Engineer: The target is Se29, from Alphabaculovirus.

Target sequence: MNDVVEALTLAQIFTSLRLYHRAISCYNLAVHFFNLLKAHKQLDGSIIKMIDEKILKCVKKCQKLKNTIFINQSTKHYNQSTKQIFTLL

Starting binder: MTLAEQLEDILEGLEEILKIAKKAKNKKDLKKALKKVAEKNPDNELSEPFIAFFMDGDDDDDDDDDSVAAKNKFIGIIEKFIKKIKKLLKEQQ

Structure prediction before any mutation:
């Protein structure tokens, strides 16, 4: 649990600094830790459902950040690799 | 992106932030430096998580010892995260 909180804190720091690719990496790390929690313990189904809901929130945060990157790139007309946009779906 | 690639991306960001934080004299100087990083992007407003991270506790606009202590606390937090990310990367070997 502490690892998840730390990853989410990092995601918020990077989002605040407009380092959106790094923030996405932090949300993906948080999902990794959530999945370890589910795999490591024999958890009650209601707790698993809670973890799945938190994972979904992280995925939605990633999608929002990907949309922000896409909008910023369209505005700046930069040729940047956005391979991560396709792999996070 | 693999987990290792994501961890490396996070580590690079943390190292950049640490370098900036170590050059700063106090909390006010640190906030100014990090705001310049954010201002490279089209949206220059600081979000609520950034404000909460820096604005918790005794936020006087003074240049007293509390301002230096807040900067040092931030550096300590970033260094702890860097150590943790490096450990996770090592475990991916």

Analyst: Every structure and outcome here is a computed prediction, not a laboratory measurement.

Engineer: The first trial is N41→A. True or false: it weakens predicted binding.

Analyst: False; predicted binding barely shifts, so the starting design remains the baseline. Alanine in this binder loop still touches target R18 but loses asparagine's hydrogen bond to its backbone. That bond seems dispensable here.

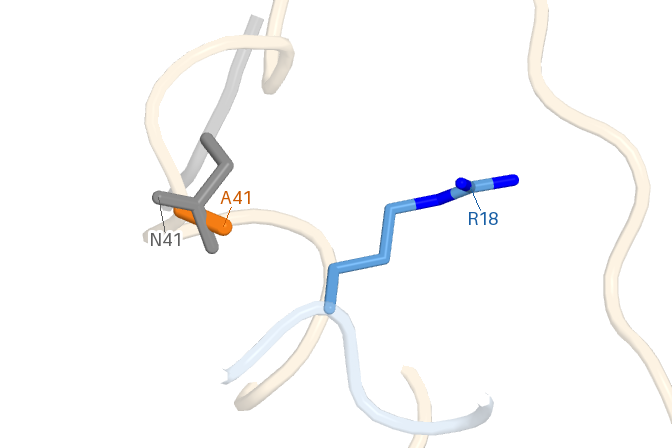
N41→A beside target R18, with the old binder overlaid on the new pose, the old side chain gray, the new orange and the target blue. Throughout, dashed lines are the polar contacts of just the one model drawn; a bond that most other predictions lack is treated as absent in the text.

Engineer: Is G13→A predicted to bind less or more avidly than the baseline?

Analyst: Far less avidly, so glycine stays. In binder helix 1, G13 only grazes target F14 and R22. Alanine presses against both, while binder I10 loses target L29. Even a methyl group probably crowds this spot.

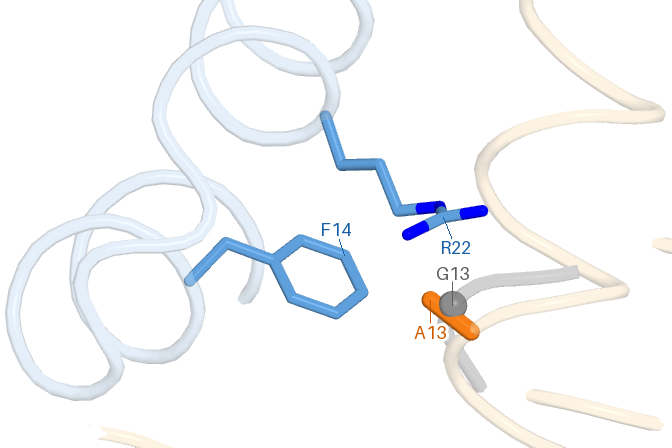
G13→A with target F14 and R22.

Engineer: Does I10→W + G13→Q + P49→S compromise predicted recognition?

Analyst: Yes, severely, and no reliable binding arrangement emerges. Binder I10 normally nestles against target S25, C26 and L29, while loop residue P49 has no steady contact. Added bulk at 10 and 13 plausibly prevents helix 1 from seating, though the replacements cannot be separated.

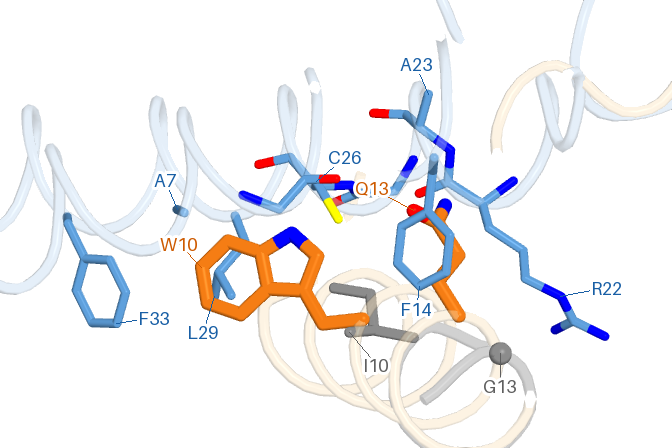
I10→W and G13→Q overlaid on the earlier pose, near target F14, R22, S25, C26 and L29.

Engineer: Give me a verdict on the predicted effect of D9→N.

Analyst: Improvement. This becomes the baseline. Binder position 9, in helix 1, gives up its salt bridge to target R22 but hydrogen-bonds to it instead, keeps its bond to S25 and adds one to the H21 backbone. Binder Q6 also gains a bond to target S25. The likely advantage is that an amide can donate hydrogen bonds as well as accept them.

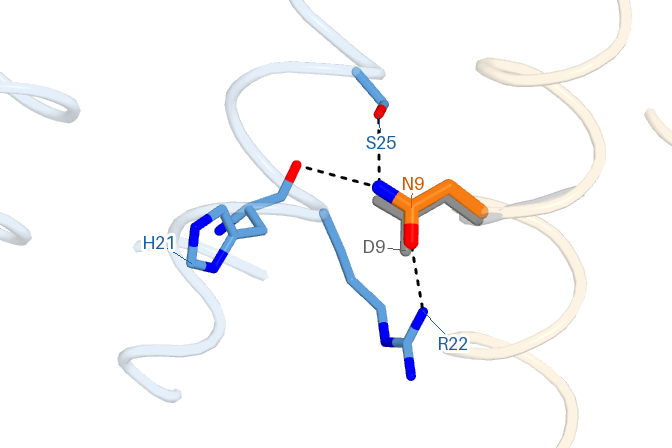
D9→N with target H21, R22 and S25.

Engineer: Where do the predictions rank Q6→E + I17→F + F53→L?

Analyst: Below the baseline, so we drop it. Binder E6 adds a hydrogen bond to target N28, but further along helix 1, F17 trades target F14 for I13, and binder V37 loses target L19. Position 53 makes no steady contact either way. Disturbed hydrophobic packing may outweigh the new bond.

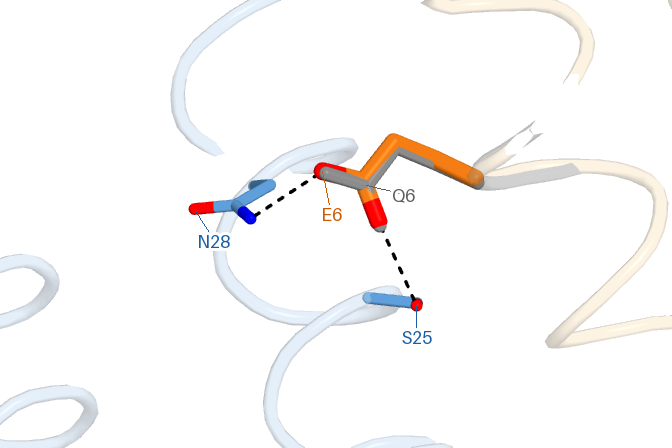
Q6→E with target S25 and N28.

Engineer: True or false: E45→P + F81→H + K84→R weakens predicted binding.

Analyst: False, it strengthens it, and all three enter the baseline. The binder shifts, and its loop engages: P45 meets target Y20 and T68, where glutamate had no steady contact, L46 meets K64 and L65, and E48 pairs with K61. In binder helix 4, H81 loses target T9 but hydrogen-bonds to E6, while R84 keeps the salt bridge to D3 and loses the one to E6. Proline may steady the loop, but no replacement can claim the gain alone.

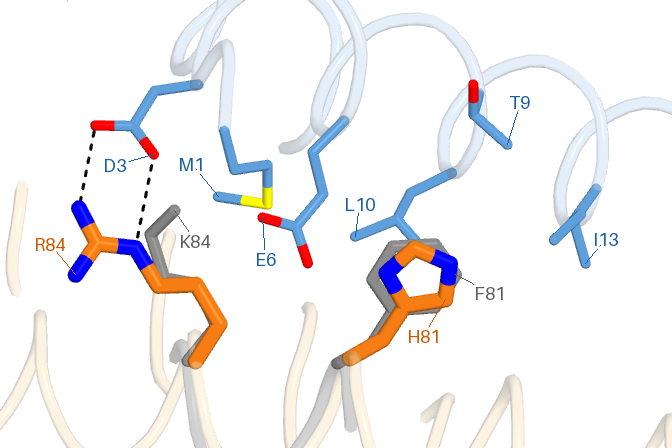
F81→H and K84→R near target D3, E6, T9 and L10.

Engineer: Should we expect E16→M + D43→N + F50→D to bind less or more avidly?

Analyst: About equally, so the baseline stands. Binder M16 exchanges a salt bridge with target R22 for packing on L19, and loop position 43 remains peripheral. In helix 3, D50 gives up phenylalanine's packing on target I13, S16 and L17, leaving a backbone hydrogen bond to S16. Binder F54 reaches target L17, perhaps compensating.

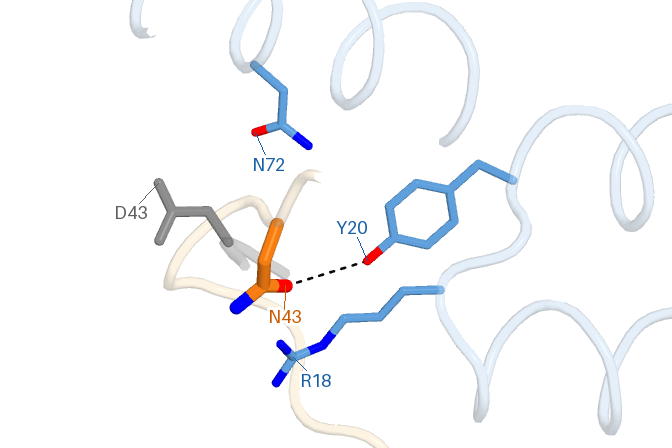
D43→N near target R18, Y20 and N72.

Engineer: Does I51→V compromise recognition in the prediction?

Analyst: No, it is essentially unaffected, and we keep isoleucine. Neither side chain at this helix 3 position steadily touches the target.

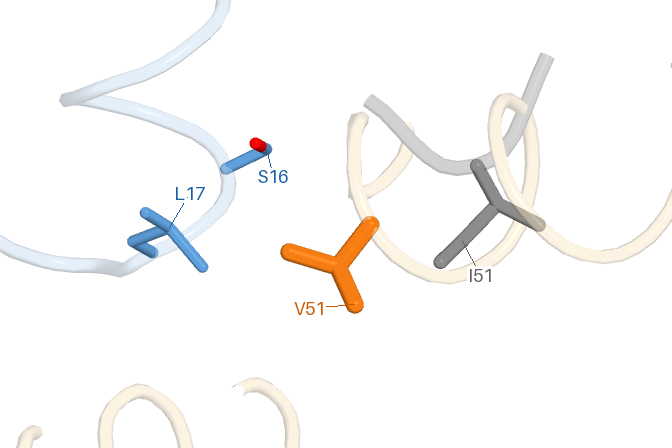
I51→V near target S16 and L17.

Engineer: What is predicted for Q6→M + V37→A + E39→D?

Analyst: Decline, and a steep one. Binder M6 loses glutamine's hydrogen bond to target S25, and in helix 2 the smaller A37 no longer reaches target L19. Binder D39 gains a salt bridge to target R18, which apparently cannot make up for the losses.

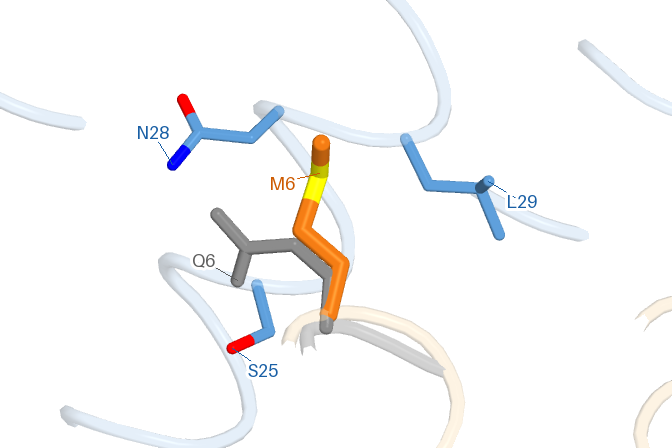
Q6→M with target S25, N28 and L29.

Engineer: How does F50→D + F53→P + K90→A rank for predicted binding?

Analyst: Level with the baseline, which stays. The binder shifts and D50 merely brushes target S16, while positions 53 and 90 remain off the interface. Losing F50's packing again has little net cost, suggesting it is optional.

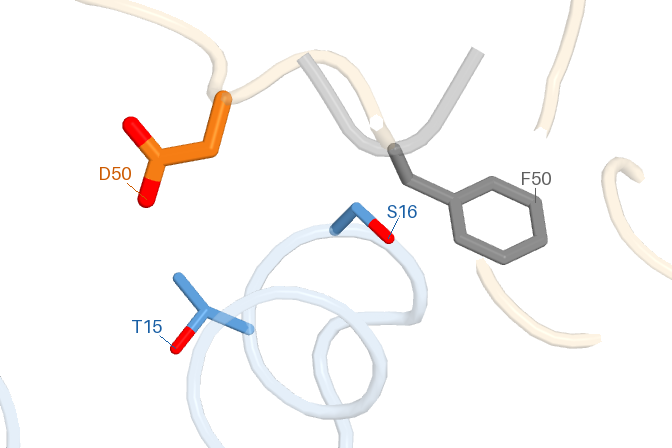
F50→D near target T15 and S16, with the old binder overlaid on the new pose.

Engineer: True or false: K83→A makes a weaker predicted binder.

Analyst: False; it hardly changes, and we keep lysine. This helix 4 position has no steady target contact before or after.

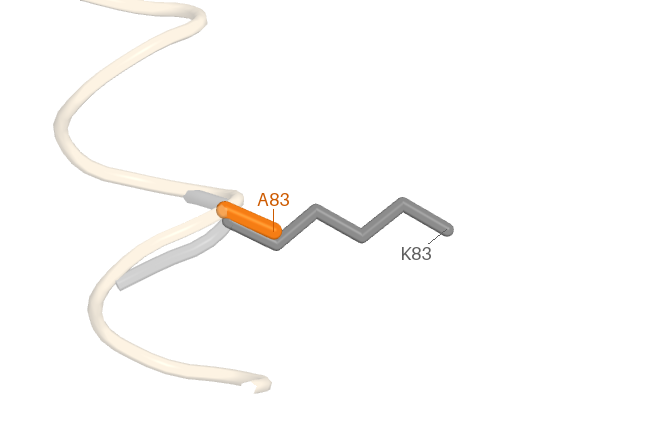
K83→A, with no target residue close enough to draw.

Engineer: Would Q6→K + L7→A + E16→H bind less or more avidly?

Analyst: Far less avidly, by prediction. All three lose helix 1 contacts: position 6 its hydrogen bond to target S25, position 7 its packing on L29, and position 16 its salt bridge to R22. Binder N9 also loses bonds to target H21 and R22. The damage may be cumulative.

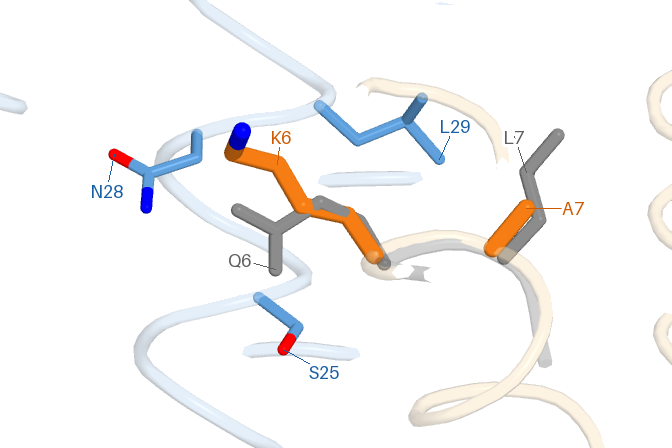
Q6→K and L7→A with target S25, N28 and L29.

Engineer: Is K40→N expected to compromise recognition?

Analyst: Yes, so lysine stays. Neither residue at this helix 2 position steadily contacts the target, yet binder N41 loses its backbone bond to target R18, and binder E48 its salt bridge to target K61. The effect seems indirect, perhaps through the neighboring loop's shape.

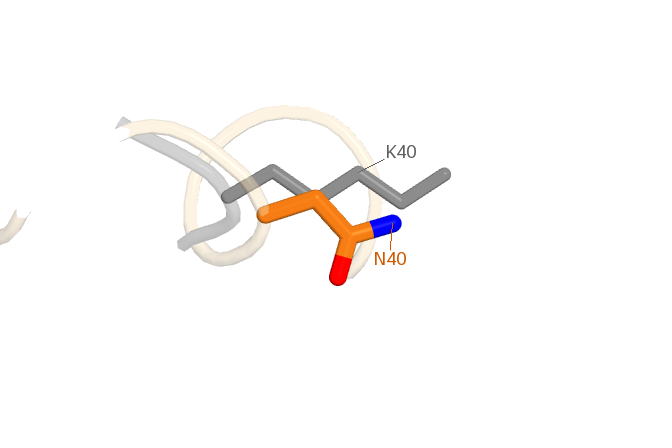
K40→N, with no target residue within drawing range.

Engineer: A verdict on the predicted consequence of P42→Y + R84→M + L88→V?

Analyst: Decline. Binder Y42 rests against target R18, but the hydrogen bonds that positions 41 and 42 made there disappear. In helix 4, uncharged M84 cannot pair with target D3, while V88 still touches F33. Either polar loss could contribute.

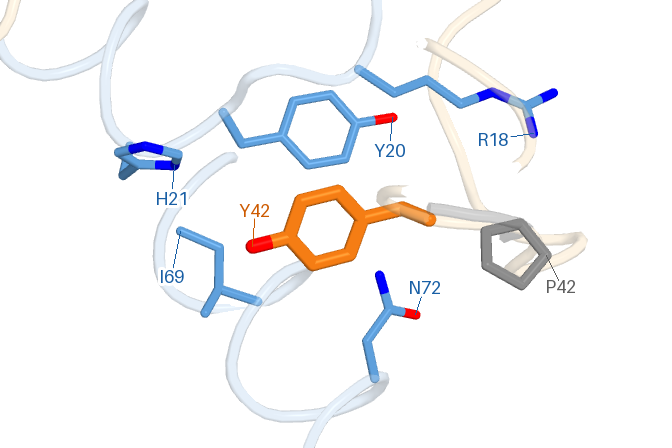
P42→Y near target R18, Y20, H21 and N72.

Engineer: Where does G13→N rank against the baseline?

Analyst: Far below it in predicted binding, with no trustworthy placement on the target. As with alanine, the likely problem is too little room for a side chain beside target F14 and R22.

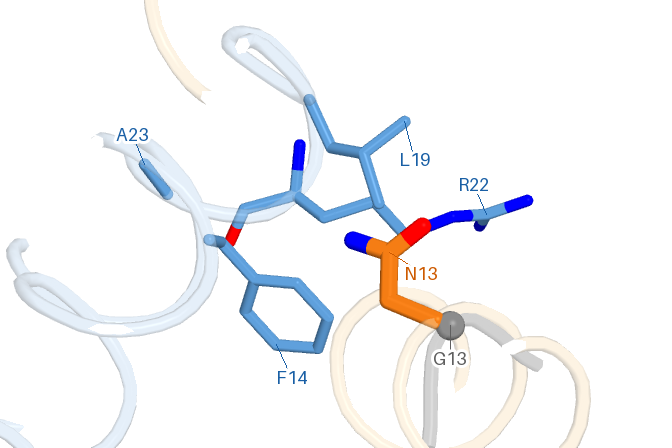
G13→N overlaid on the earlier pose, near target F14, L19, R22 and A23.

Engineer: True or false: N9→Q + I10→L + P45→E weakens predicted binding.

Analyst: True, greatly, and the complex becomes too uncertain to read contacts from. A longer amide could miss binder N9's hydrogen bonds, leucine branches differently from I10, and glutamate removes the loop proline. Any of these could matter.

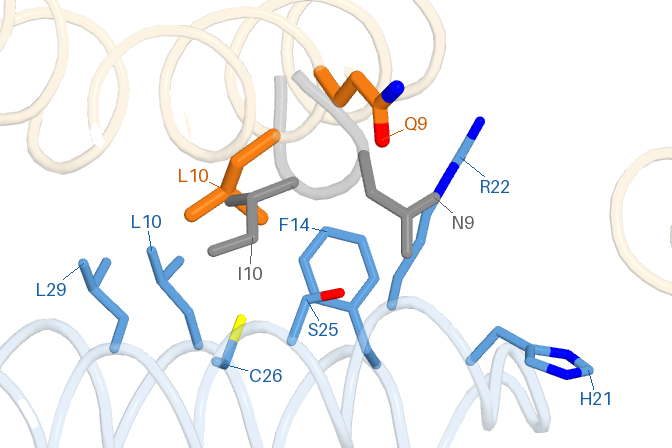
N9→Q and I10→L near target H21, R22, S25, C26 and L29.

Engineer: Is I77→R predicted to bind less or more avidly?

Analyst: About equally, so the baseline stands. Neither side chain at this helix 4 position makes steady target contact, which probably explains the tolerance.

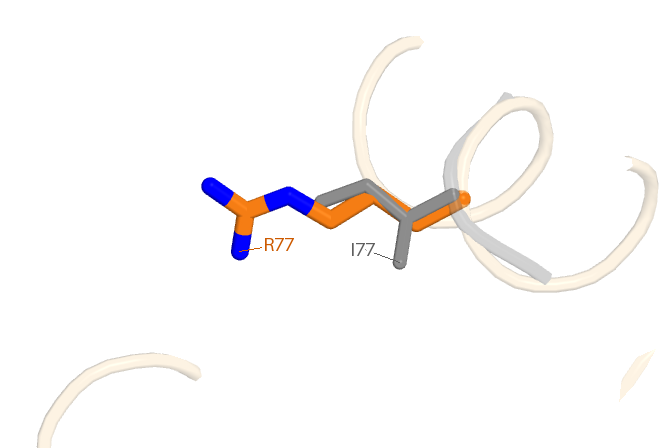
I77→R, with no target residue near enough to show.

Engineer: Which design is best overall?

Analyst: The one carrying D9→N + E45→P + F81→H + K84→R. It is predicted to bind better than the start, with a confidently modelled interface.

Final binder: MTLAEQLENILEGLEEILKIAKKAKNKKDLKKALKKVAEKNPDNPLSEPFIAFFMDGDDDDDDDDDSVAAKNKFIGIIEKHIKRIKKLLKEQQ

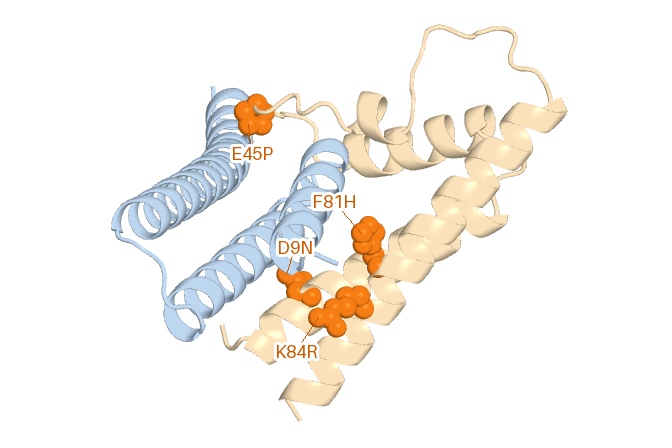
The final complex, with the target pale blue, the binder pale orange and side chains that differ from the start as orange spheres.

Engineer: What does this target want from a binder?

Analyst: The predictions favor a closely seated helix 1. The clearest evidence supports glycine at binder position 13, beside target F14 and R22, and asparagine at 9, bonding to target H21, R22 and S25. Combined replacements suggest keeping a hydrogen-bonding residue at binder position 6 for target S25, and well-fitting aliphatic side chains at 7, 10, 17 and 37 for target L29, C26, F14, L17 and L19.

They also favor, as a group, binder P45 against target Y20 and T68, with polar H81 and positive R84 facing the target's acidic E6 and D3. Binder K40 and the loop's backbone bonds to target R18 look worth preserving, while positions 51, 77 and 83 tolerate the replacements tried. Avoid a side chain at 13, and be wary of adding bulk at 10 or stripping away helix 1's contacts, even when a new bond appears elsewhere.